A nanobody against a TFIIB-type zinc ribbon-containing protein

The surface covered by the binder was a helical face on which patches of leucine, isoleucine and phenylalanine lay among arginines, glutamines and acidic residues. It belonged to a TFIIB-type zinc ribbon-containing protein from unclassified Candidatus Omnitrophota. All structures and binding effects described here were predicted by computation, not measured in a laboratory.

Target sequence: MAVRCPKCGKEYDIALFQFGSRIRCDCGEVFSLKEANRESQDEFGFLKDLLREIEVKKEDEKVLKVQREADKICQMILNPSFDRVDIEIAKQQFLNLLQELFPDKIHLYDLIFEPRFQRLWEQFRR

Starting nanobody: QVQLVESGGGLVQPGRSLRLSCAASGYSISFFEMAWYRQAPGKQRELVASILPEGIAIYADSVKGRFTISRDNGKNTVYLQMNSLKPEDTAVYYCNVEDLDYWGQGTQVTVSS

This is the structural model for those sequences.
């Protein structure tokens, strides 16, 4: 799967963007996976492929398990009795589960799950 | 074809109610946090409400107690019930797949005498 620099369009391997990393293109632009997706030259291409794959697998027991475990972390964030350390431990356990069940989809943690958890934390625990 | 289509906007008097709908097609929203944002002329777009896949809702302080976000995953649709509308609620309202940063085209809500 290829990711394009939002400034010059040079293609990079999606594996370079693990764990929310930013890379520097040869043209000097520094960007993340999320930033590359937002600067579409083939609008909806990456997003459309991701959405199609999720739709095909929506009834899969592994997909449902990952969703339920992500929901549990969100519920922990909404419960003030859990502190930041509790949440970080749960995130690591979730990341290990994602690696076990979907090793070829680990980038989904940084694309979908971590931003969801962080935004929920910021909205509720400010 | 992947789409988010907002509907239900319009012109209403202060104190009245509107219900916005956001219908998704081409993919299931059941796995994603969904949100409503709004943007008034000359202002930055702001979060109004969001709803987690399991149905827990989060609201901006300015709309708490007046607005209710809900989802019907079977109809692949998200709703925003807007009660006790104020002139300050006048804006274009956007549906958004929060996890994917994917946006609808928006629907106009105008609250005016």
């Amino acid at each position: 799967m290829a990711v394009r620099c939002p400034k010059c369009g040079k293609e990079y391997d999606i594996a370079l963007f693990q764990f929310g990393s930013r890379i520097r293109c040869d043209c000097g632009e520094v960007f993340s996976l999320k930033e590359a997706n937002r600067e579409s030259q083939d609008e909806f291409g990456f997003l459309k492929d991701l959405l199609r794959e999720i739709e095909v697998k929506k009834e899969d027991e592994k997909v449902l398990k990952v969703q339920r475990e992500a929901d549990k972390i969100c519920q922990m964030i909404l419960n003030p009795s859990f502190d930041r350390v509790d949440i970080e431990i749960a995130k690591q356990q979730f990341l290990n589960l994602l690696q076990e069940l979907f090793p070829d989809k680990i980038h989904l943690y940084d694309l979908i799950f971590e931003p969801r958890f962080q935004r929920l934390w910021e909205q509720f625990r400010r | 074809q992947v789409q988010l289509v907002e509907s239900g906007g319009g012109l209403v008097q202060p104190g009245r109610s509107l219900r916005l709908s956001c219908a998704a097609s081409g993919y299931s929203i059941s796995f994603f946090e969904m949100a409503w944002y709004r943007q008034a002329p000359g202002k930055q777009r702001e979060l109004v409400a969001s709803i987690l896949p399991e149905g827990i809702a989060i609201y901006a302080d300015s709309v708490k107690g007046r607005f209710t976000i809900s989802r019907d995953n079977g109809k692949n649709t998200v709703y925003l019930q807007m009660n006790s509308l104020k002139p300050e609620d006048t804006a274009v309202y956007y549906c958004n797949v929060e996890d994917l940063d994917y946006w609808g085209q928006g629907t106009q809500v105008t609250v005016s005498s």

Residues are numbered sequentially along each chain, not by an antibody scheme. Every mutation was made in the binder, and each variant was built on the running best, initially the starting nanobody.

1. Leu52Ile/Pro53Arg altered two CDR2 neighbours that both rested against target Arg116, the leucine also touching target Cys74. The predicted call was worse. No reliable pose emerged, but placing an arginine beside Arg116 may have caused repulsion, and losing proline may have loosened the loop.

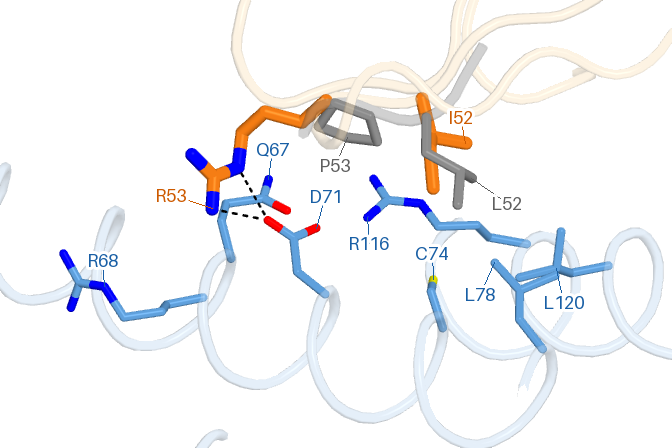
Leu52Ile/Pro53Arg near target Asp71, Cys74 and Arg116, with old side chains in gray, new ones in orange and target residues in blue. In every panel, a dashed line is a polar contact in that particular model; only those that persist from model to model count as bonds in the text.

2. Phe31His/Asp101Met replaced a CDR1 ring lying against target Ile54, Lys58, Val63 and Gln67, and a CDR3 aspartate salt-bridged to target Arg38. The pair was predicted to weaken affinity greatly. The complex could not be modelled with confidence; a smaller, more polar ring and the loss of an ion pair were both plausible costs.

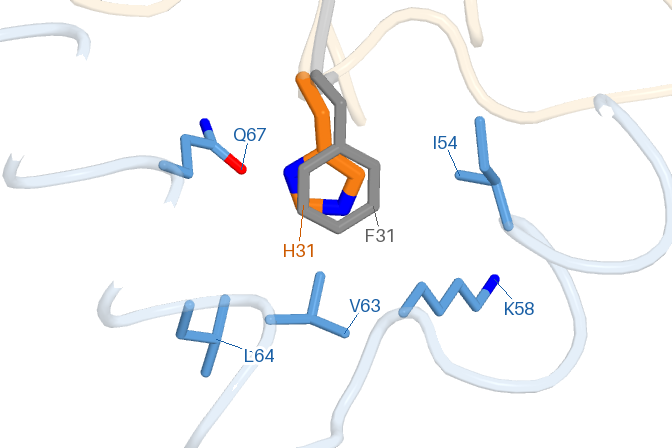
Phe31His laid onto the earlier pose, beside target Ile54, Lys58, Val63 and Gln67.

3. Pro53Ile/Ile58Val changed the CDR2 residues that met target Arg116 and Leu120, respectively. In predicted standing, this set fell far below the running best. Its contacts were uncertain. Both sites stayed nonpolar, which suggested that the backbone constraint of proline or the reach of isoleucine mattered beyond hydrophobicity alone.

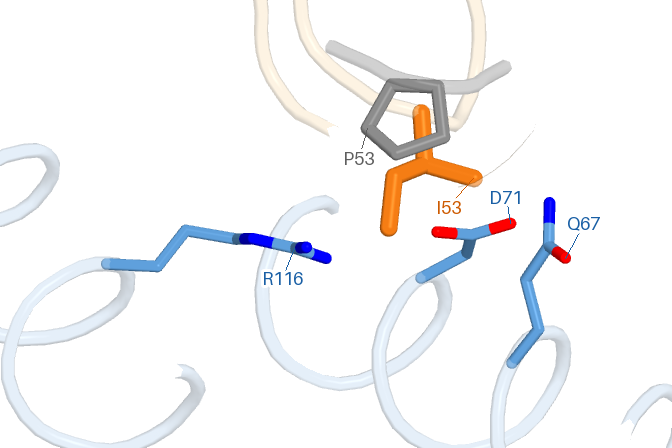
Pro53Ile laid onto the earlier pose, with target Gln67, Asp71 and Arg116.

4. Phe32Leu/Ser50Tyr exchanged a CDR1 ring touching target Leu51 and Ile54, and a CDR2 serine that only grazed target Gln123. The computed call was worse. No dependable placement was found. Leucine may have covered the nonpolar patch less fully, or tyrosine may have crowded a space that suited serine.

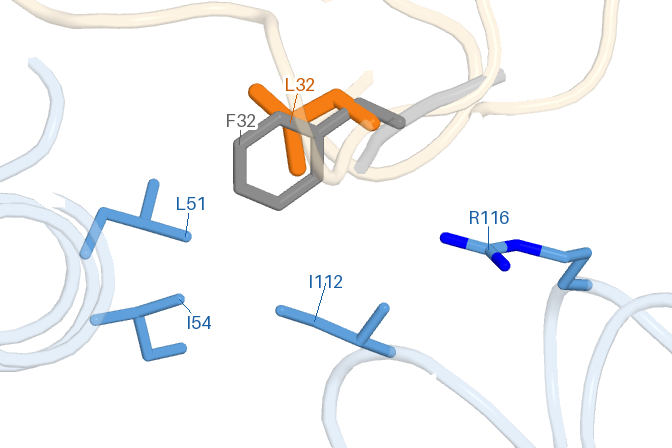
Phe32Leu with target Leu51, Ile54, Ile112 and Arg116.

5. Phe32His/Ser50Gln changed the same ring on target Leu51 and Ile54 and the same serine near target Gln123. Predicted affinity weakened sharply. The binding geometry was unresolved, although burying polar histidine against aliphatic side chains would be expected to carry a desolvation cost. The glutamine could also have contributed.

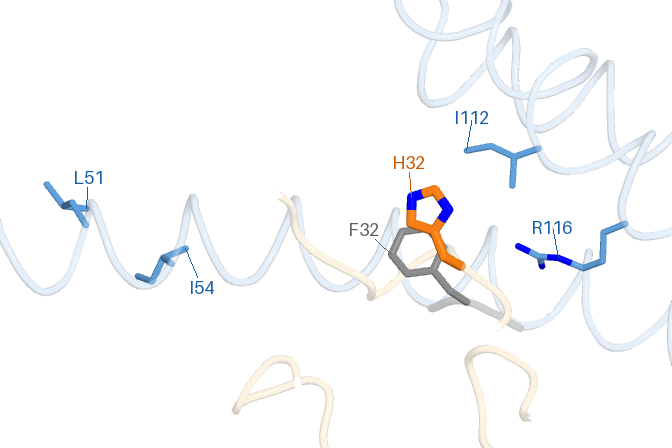
Phe32His with target Leu51, Ile54, Ile112 and Arg116.

6. Ile56Lys/Glu98Phe replaced a CDR2 contact with target Leu78 and a CDR3 glutamate that lay against target Arg119 in a salt bridge. The set was predicted to underperform the running best by a wide margin. It gave no trustworthy pose. Lysine may have been ill suited to a leucine neighbour, and phenylalanine had no side-chain group to hydrogen-bond with the arginine as glutamate could.

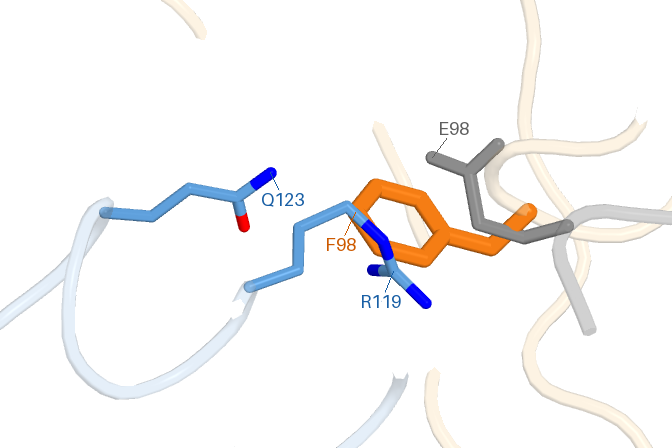
Glu98Phe laid onto the earlier pose, beside target Arg119 and Gln123.

7. Phe31Tyr/Leu52Val added a hydroxyl to the ring touching target Ile54, Lys58, Val63 and Gln67, and shortened the residue on target Cys74 and Arg116. The predicted call was worse. The new contacts could not be established; the hydroxyl may have lacked room or a partner, and valine may have fallen short of the surface.

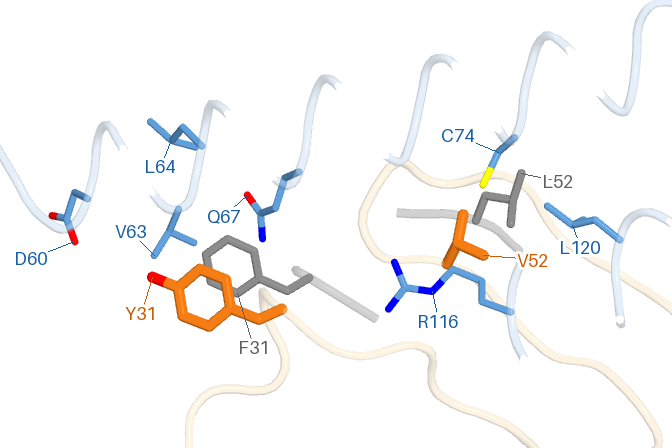
Phe31Tyr/Leu52Val with target Val63, Gln67, Cys74 and Arg116.

8. Phe32Trp/Asp99Gly enlarged the ring on target Leu51 and Ile54 and removed a CDR3 side chain that touched target Ile112 and formed a salt bridge with target Arg116. Computed affinity was much weaker. With no credible pose to inspect, the missing carboxylate, a more flexible loop and an oversized ring all remained possible causes.

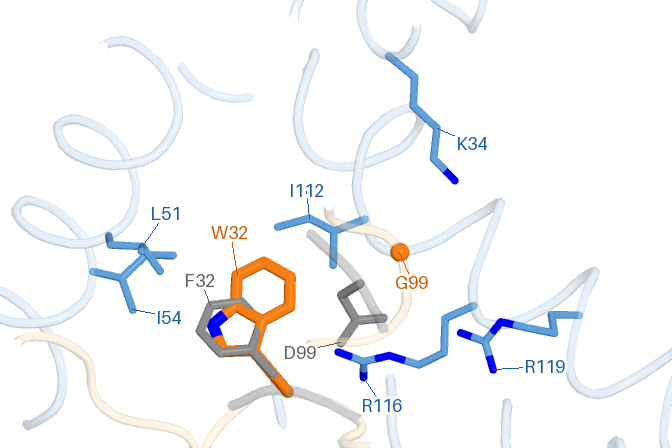
Phe32Trp/Asp99Gly laid onto the earlier pose, with target Leu51, Ile54, Ile112 and Arg116.

9. Phe31Gln/Glu54Lys replaced the ring beside target Ile54 and Val63 and reversed the charge of a CDR2 glutamate lying against the similarly charged target Asp71. In prediction, the set underperformed the running best. Its placement was uncertain. Any benefit from the charge reversal may have been outweighed by the loss of aromatic packing.

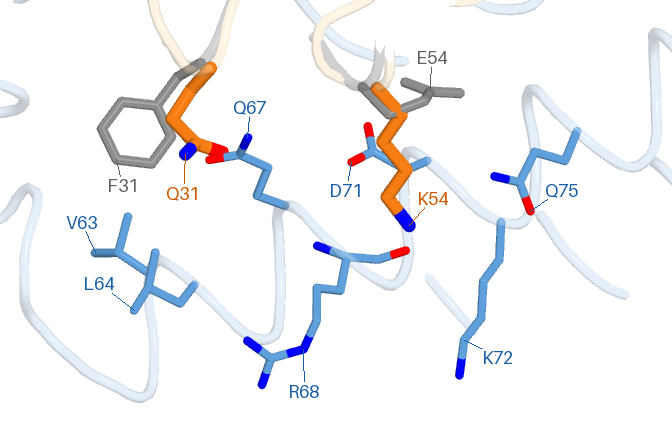
Phe31Gln/Glu54Lys laid onto the earlier pose, with target Val63, Gln67, Arg68 and Asp71.

10. Glu54Leu/Asp101Asn neutralised two acids, one beside target Asp71 and the other paired with target Arg38. The predicted call was better, and this variant became the running best. In a shifted pose, binder Leu54 lay against target Gln67 and Arg68 and made a backbone hydrogen bond to Asp71, while binder Asn101 had no steady partner. Binder Val2, Ser28 and Leu52 gained contacts with target Phe44, Glu55 and Asp71, respectively; binder Phe32, Ile56 and Leu100 lost theirs with target Ile54, Leu78 and Leu51. Relief of repulsion at Asp71 was a likely benefit, although neither mutation was tested alone.

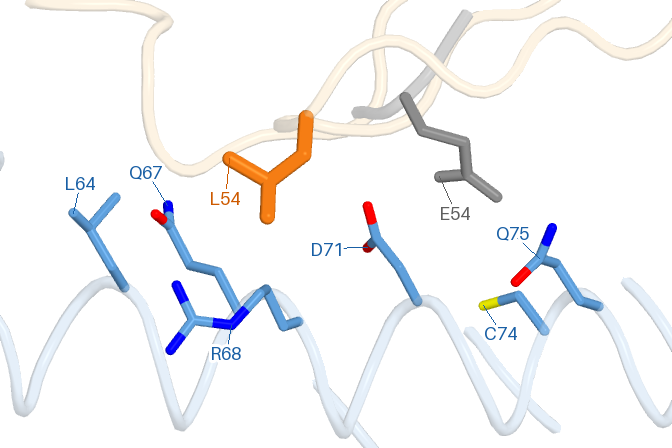
Glu54Leu with target Gln67, Arg68 and Asp71.

11. Glu33Met/Glu98Tyr replaced glutamates in CDR1 and CDR3 that both formed salt bridges with target Arg119. The pair was predicted to improve affinity and was carried forward with the two mutations already adopted. Binder Met33 rested on target Arg116. Binder Tyr98 lay along target Arg116, Arg119 and Leu120, hydrogen-bonding to the backbone of the last two and to target Gln123. In the binder framework, Tyr37 gained a hydrogen bond to target Arg119, and Leu47 met target Gln123. Binder Phe32 traded target Leu51 for Phe44, while binder Leu54 lost its bond to target Asp71 and binder Asp99 lost a salt bridge to target Arg119. Packing and hydrogen bonds apparently more than repaid the lost ion pairs, which are often worth little when exposed to water.

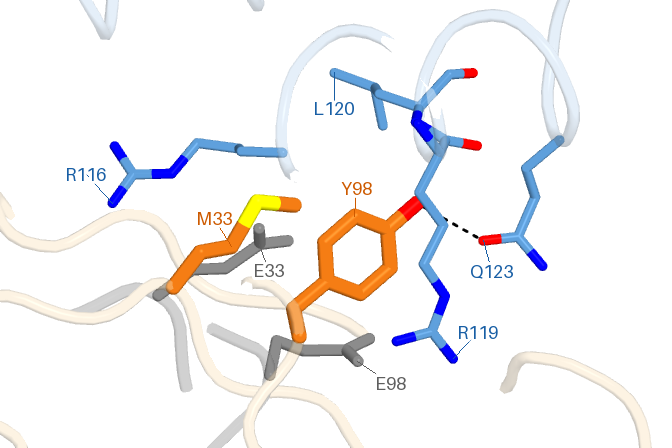
Glu33Met/Glu98Tyr with target Arg116, Arg119, Leu120 and Gln123.

12. Phe32Arg/Leu52Trp changed the ring now seated on target Phe44, Leu47 and Ile112, and the leucine against target Asp71 and Cys74. The set's computed standing was far below the running best. No convincing complex was obtained. A charge in the hydrophobic patch, a bulky indole against the helix, or both could have been responsible.

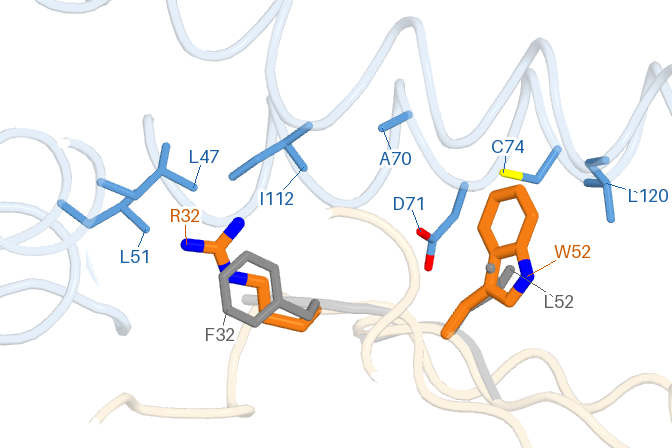
Phe32Arg/Leu52Trp laid onto the earlier pose, with target Leu47, Asp71, Cys74 and Ile112.

13. Ser28Tyr/Leu100Ala enlarged a CDR1 residue that brushed target Glu55 and trimmed a CDR3 leucine lying on target Phe44 and Leu47. The predicted call was far worse. Binder Tyr28 only skimmed target Gln18, Ala100 held no steady contact, and binder Phe32 lost its hold on target Phe44. This suggested that Leu100 and Phe32 had covered the patch together, although the tyrosine could also have done harm.

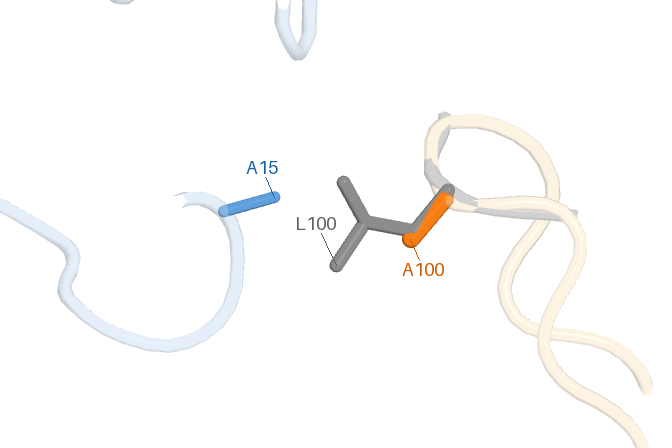
Leu100Ala with target Ala15, the old binder laid onto the new pose.

14. Ile56Leu/Asn101Asp exchanged the residue on target Gln75 for its isomer and restored an acid where asparagine now touched and hydrogen-bonded to target Arg119. Predicted affinity stayed about the same, and the running best was retained. Binder Leu56 kept the Gln75 contact, and Asp101 formed a salt bridge with Arg119. Packing against target Gln123 passed from binder Leu47 to Tyr98. The ion pair seemed to offer little over a neutral hydrogen bond, unless the two mutations offset each other.

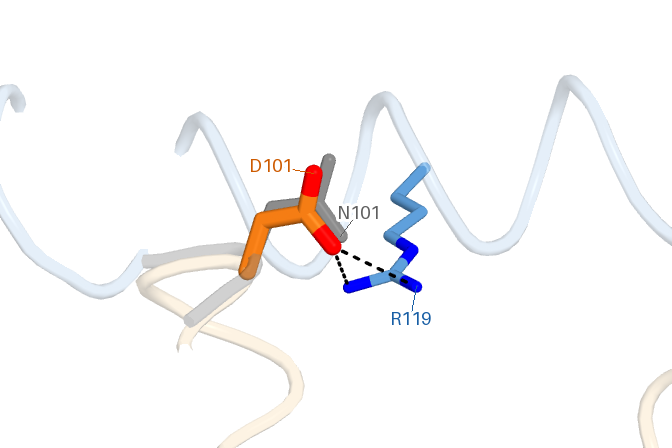
Asn101Asp with target Arg119.

15. Phe31Gly/Asp99Glu removed the ring now surrounded by target Leu51, Ile54, Gln67, Ile112 and Phe113, and lengthened the acid that touched target Ile112 and paired with Arg116. The set was predicted to underperform the running best. Binder Glu99 kept the aspartate's contacts, but Gly31 retained only a backbone hydrogen bond to target Arg116. The pose shifted, drawing binder Val2 and Tyr27 off target Phe44, and Tyr27 off target Lys48. The missing ring was therefore the likelier cause.

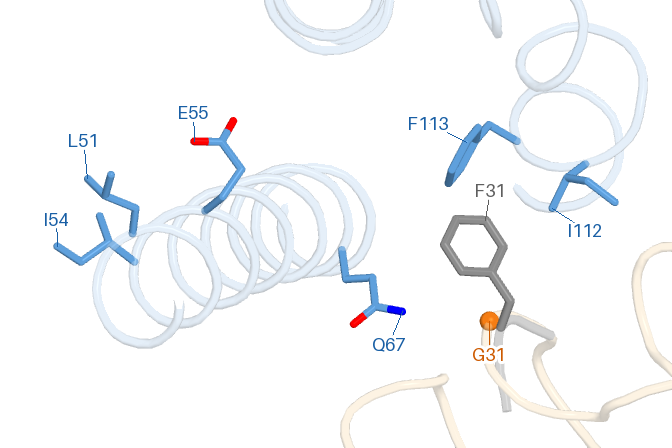
Phe31Gly with target Leu51, Ile54, Gln67, Ile112 and Phe113.

16. Asp99Trp/Tyr102Ser replaced the acid paired with target Arg116 and a CDR3 tyrosine that lay on target Ser40 and Phe44 and hydrogen-bonded to Gln41. The computed call was far worse. The binder could not be placed reliably. Tryptophan may have been too large for a site that had held a small anion, while serine probably could not replace the ring's packing.

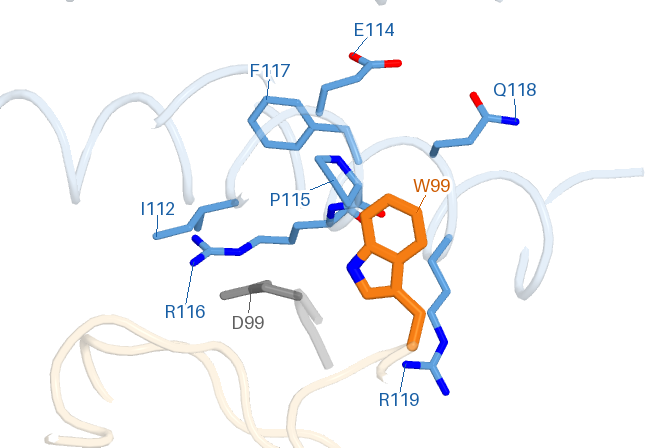
Asp99Trp laid onto the earlier pose, with target Ile112, Pro115, Arg116 and Arg119.

17. Phe31Asn/Tyr102Gly removed two rings, one in the hollow around target Leu51, Ile54, Ile112 and Phe113, the other on target Ser40 and Phe44. The pair was predicted to weaken affinity severely. Binder Asn31 made only glancing contact with target Val63, Gln67 and Arg116, and Gly102 had no lasting partner. As the pose moved, binder Val2 and Tyr27 lost target Phe44, and Tyr27 also lost target Lys48. The rings may thus have helped to position other binder residues as well as burying surface themselves.

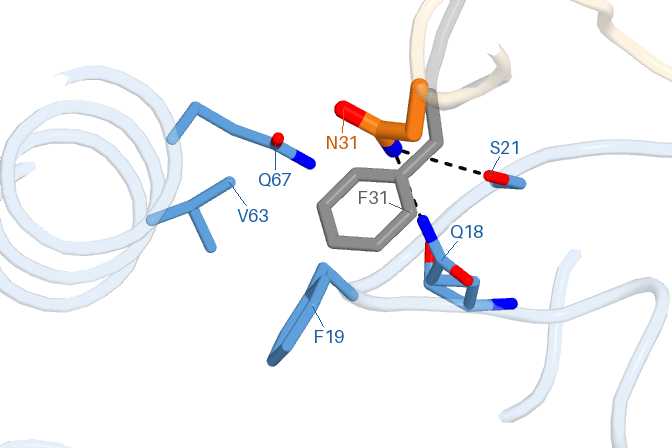
Phe31Asn with target Gln18, Phe19, Val63 and Gln67, the old binder laid onto the new pose.

The best design overall was variant 11, which carried Glu33Met/Glu54Leu/Glu98Tyr/Asp101Asn. It was predicted to be far better than the starting nanobody, and its interface was modelled with moderate confidence.

Final sequence: QVQLVESGGGLVQPGRSLRLSCAASGYSISFFMMAWYRQAPGKQRELVASILPLGIAIYADSVKGRFTISRDNGKNTVYLQMNSLKPEDTAVYYCNVYDLNYWGQGTQVTVSS

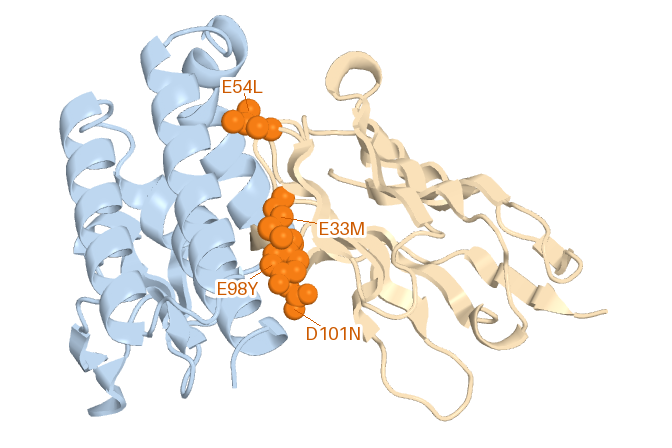
The final complex, with the target in pale blue, the binder in pale orange and the side chains changed by Glu33Met/Glu54Leu/Glu98Tyr/Asp101Asn as orange spheres.

Because every variant carried two mutations, the preferences at single positions remained inferences. On the target's hydrophobic surface, formed by Phe44, Leu47, Leu51, Ile54, Ile112 and Phe113, the predictions favored keeping binder Phe31, Phe32, Leu100 and Tyr102, with Tyr27 packing alongside. Every variant that replaced either phenylalanine fared worse, even with another aromatic residue. The same held for binder Leu52 and Pro53, which met target Cys74 and Arg116.

Around the target's charges, the predictions favored a selective use of acids. An acid at binder position 99 suited target Arg116, whereas neutral leucine suited position 54 near target Asp71. Along target Arg116 and Arg119, methionine at binder position 33 together with a hydrogen-bonding tyrosine at 98 was preferred to two glutamates, and position 101 appeared to accept an amide or an acid. The predictions counted against variants that shrank the hydrophobic anchors or made them polar, put tryptophan at positions 32, 52 or 99, or removed the acidic partner of Arg116.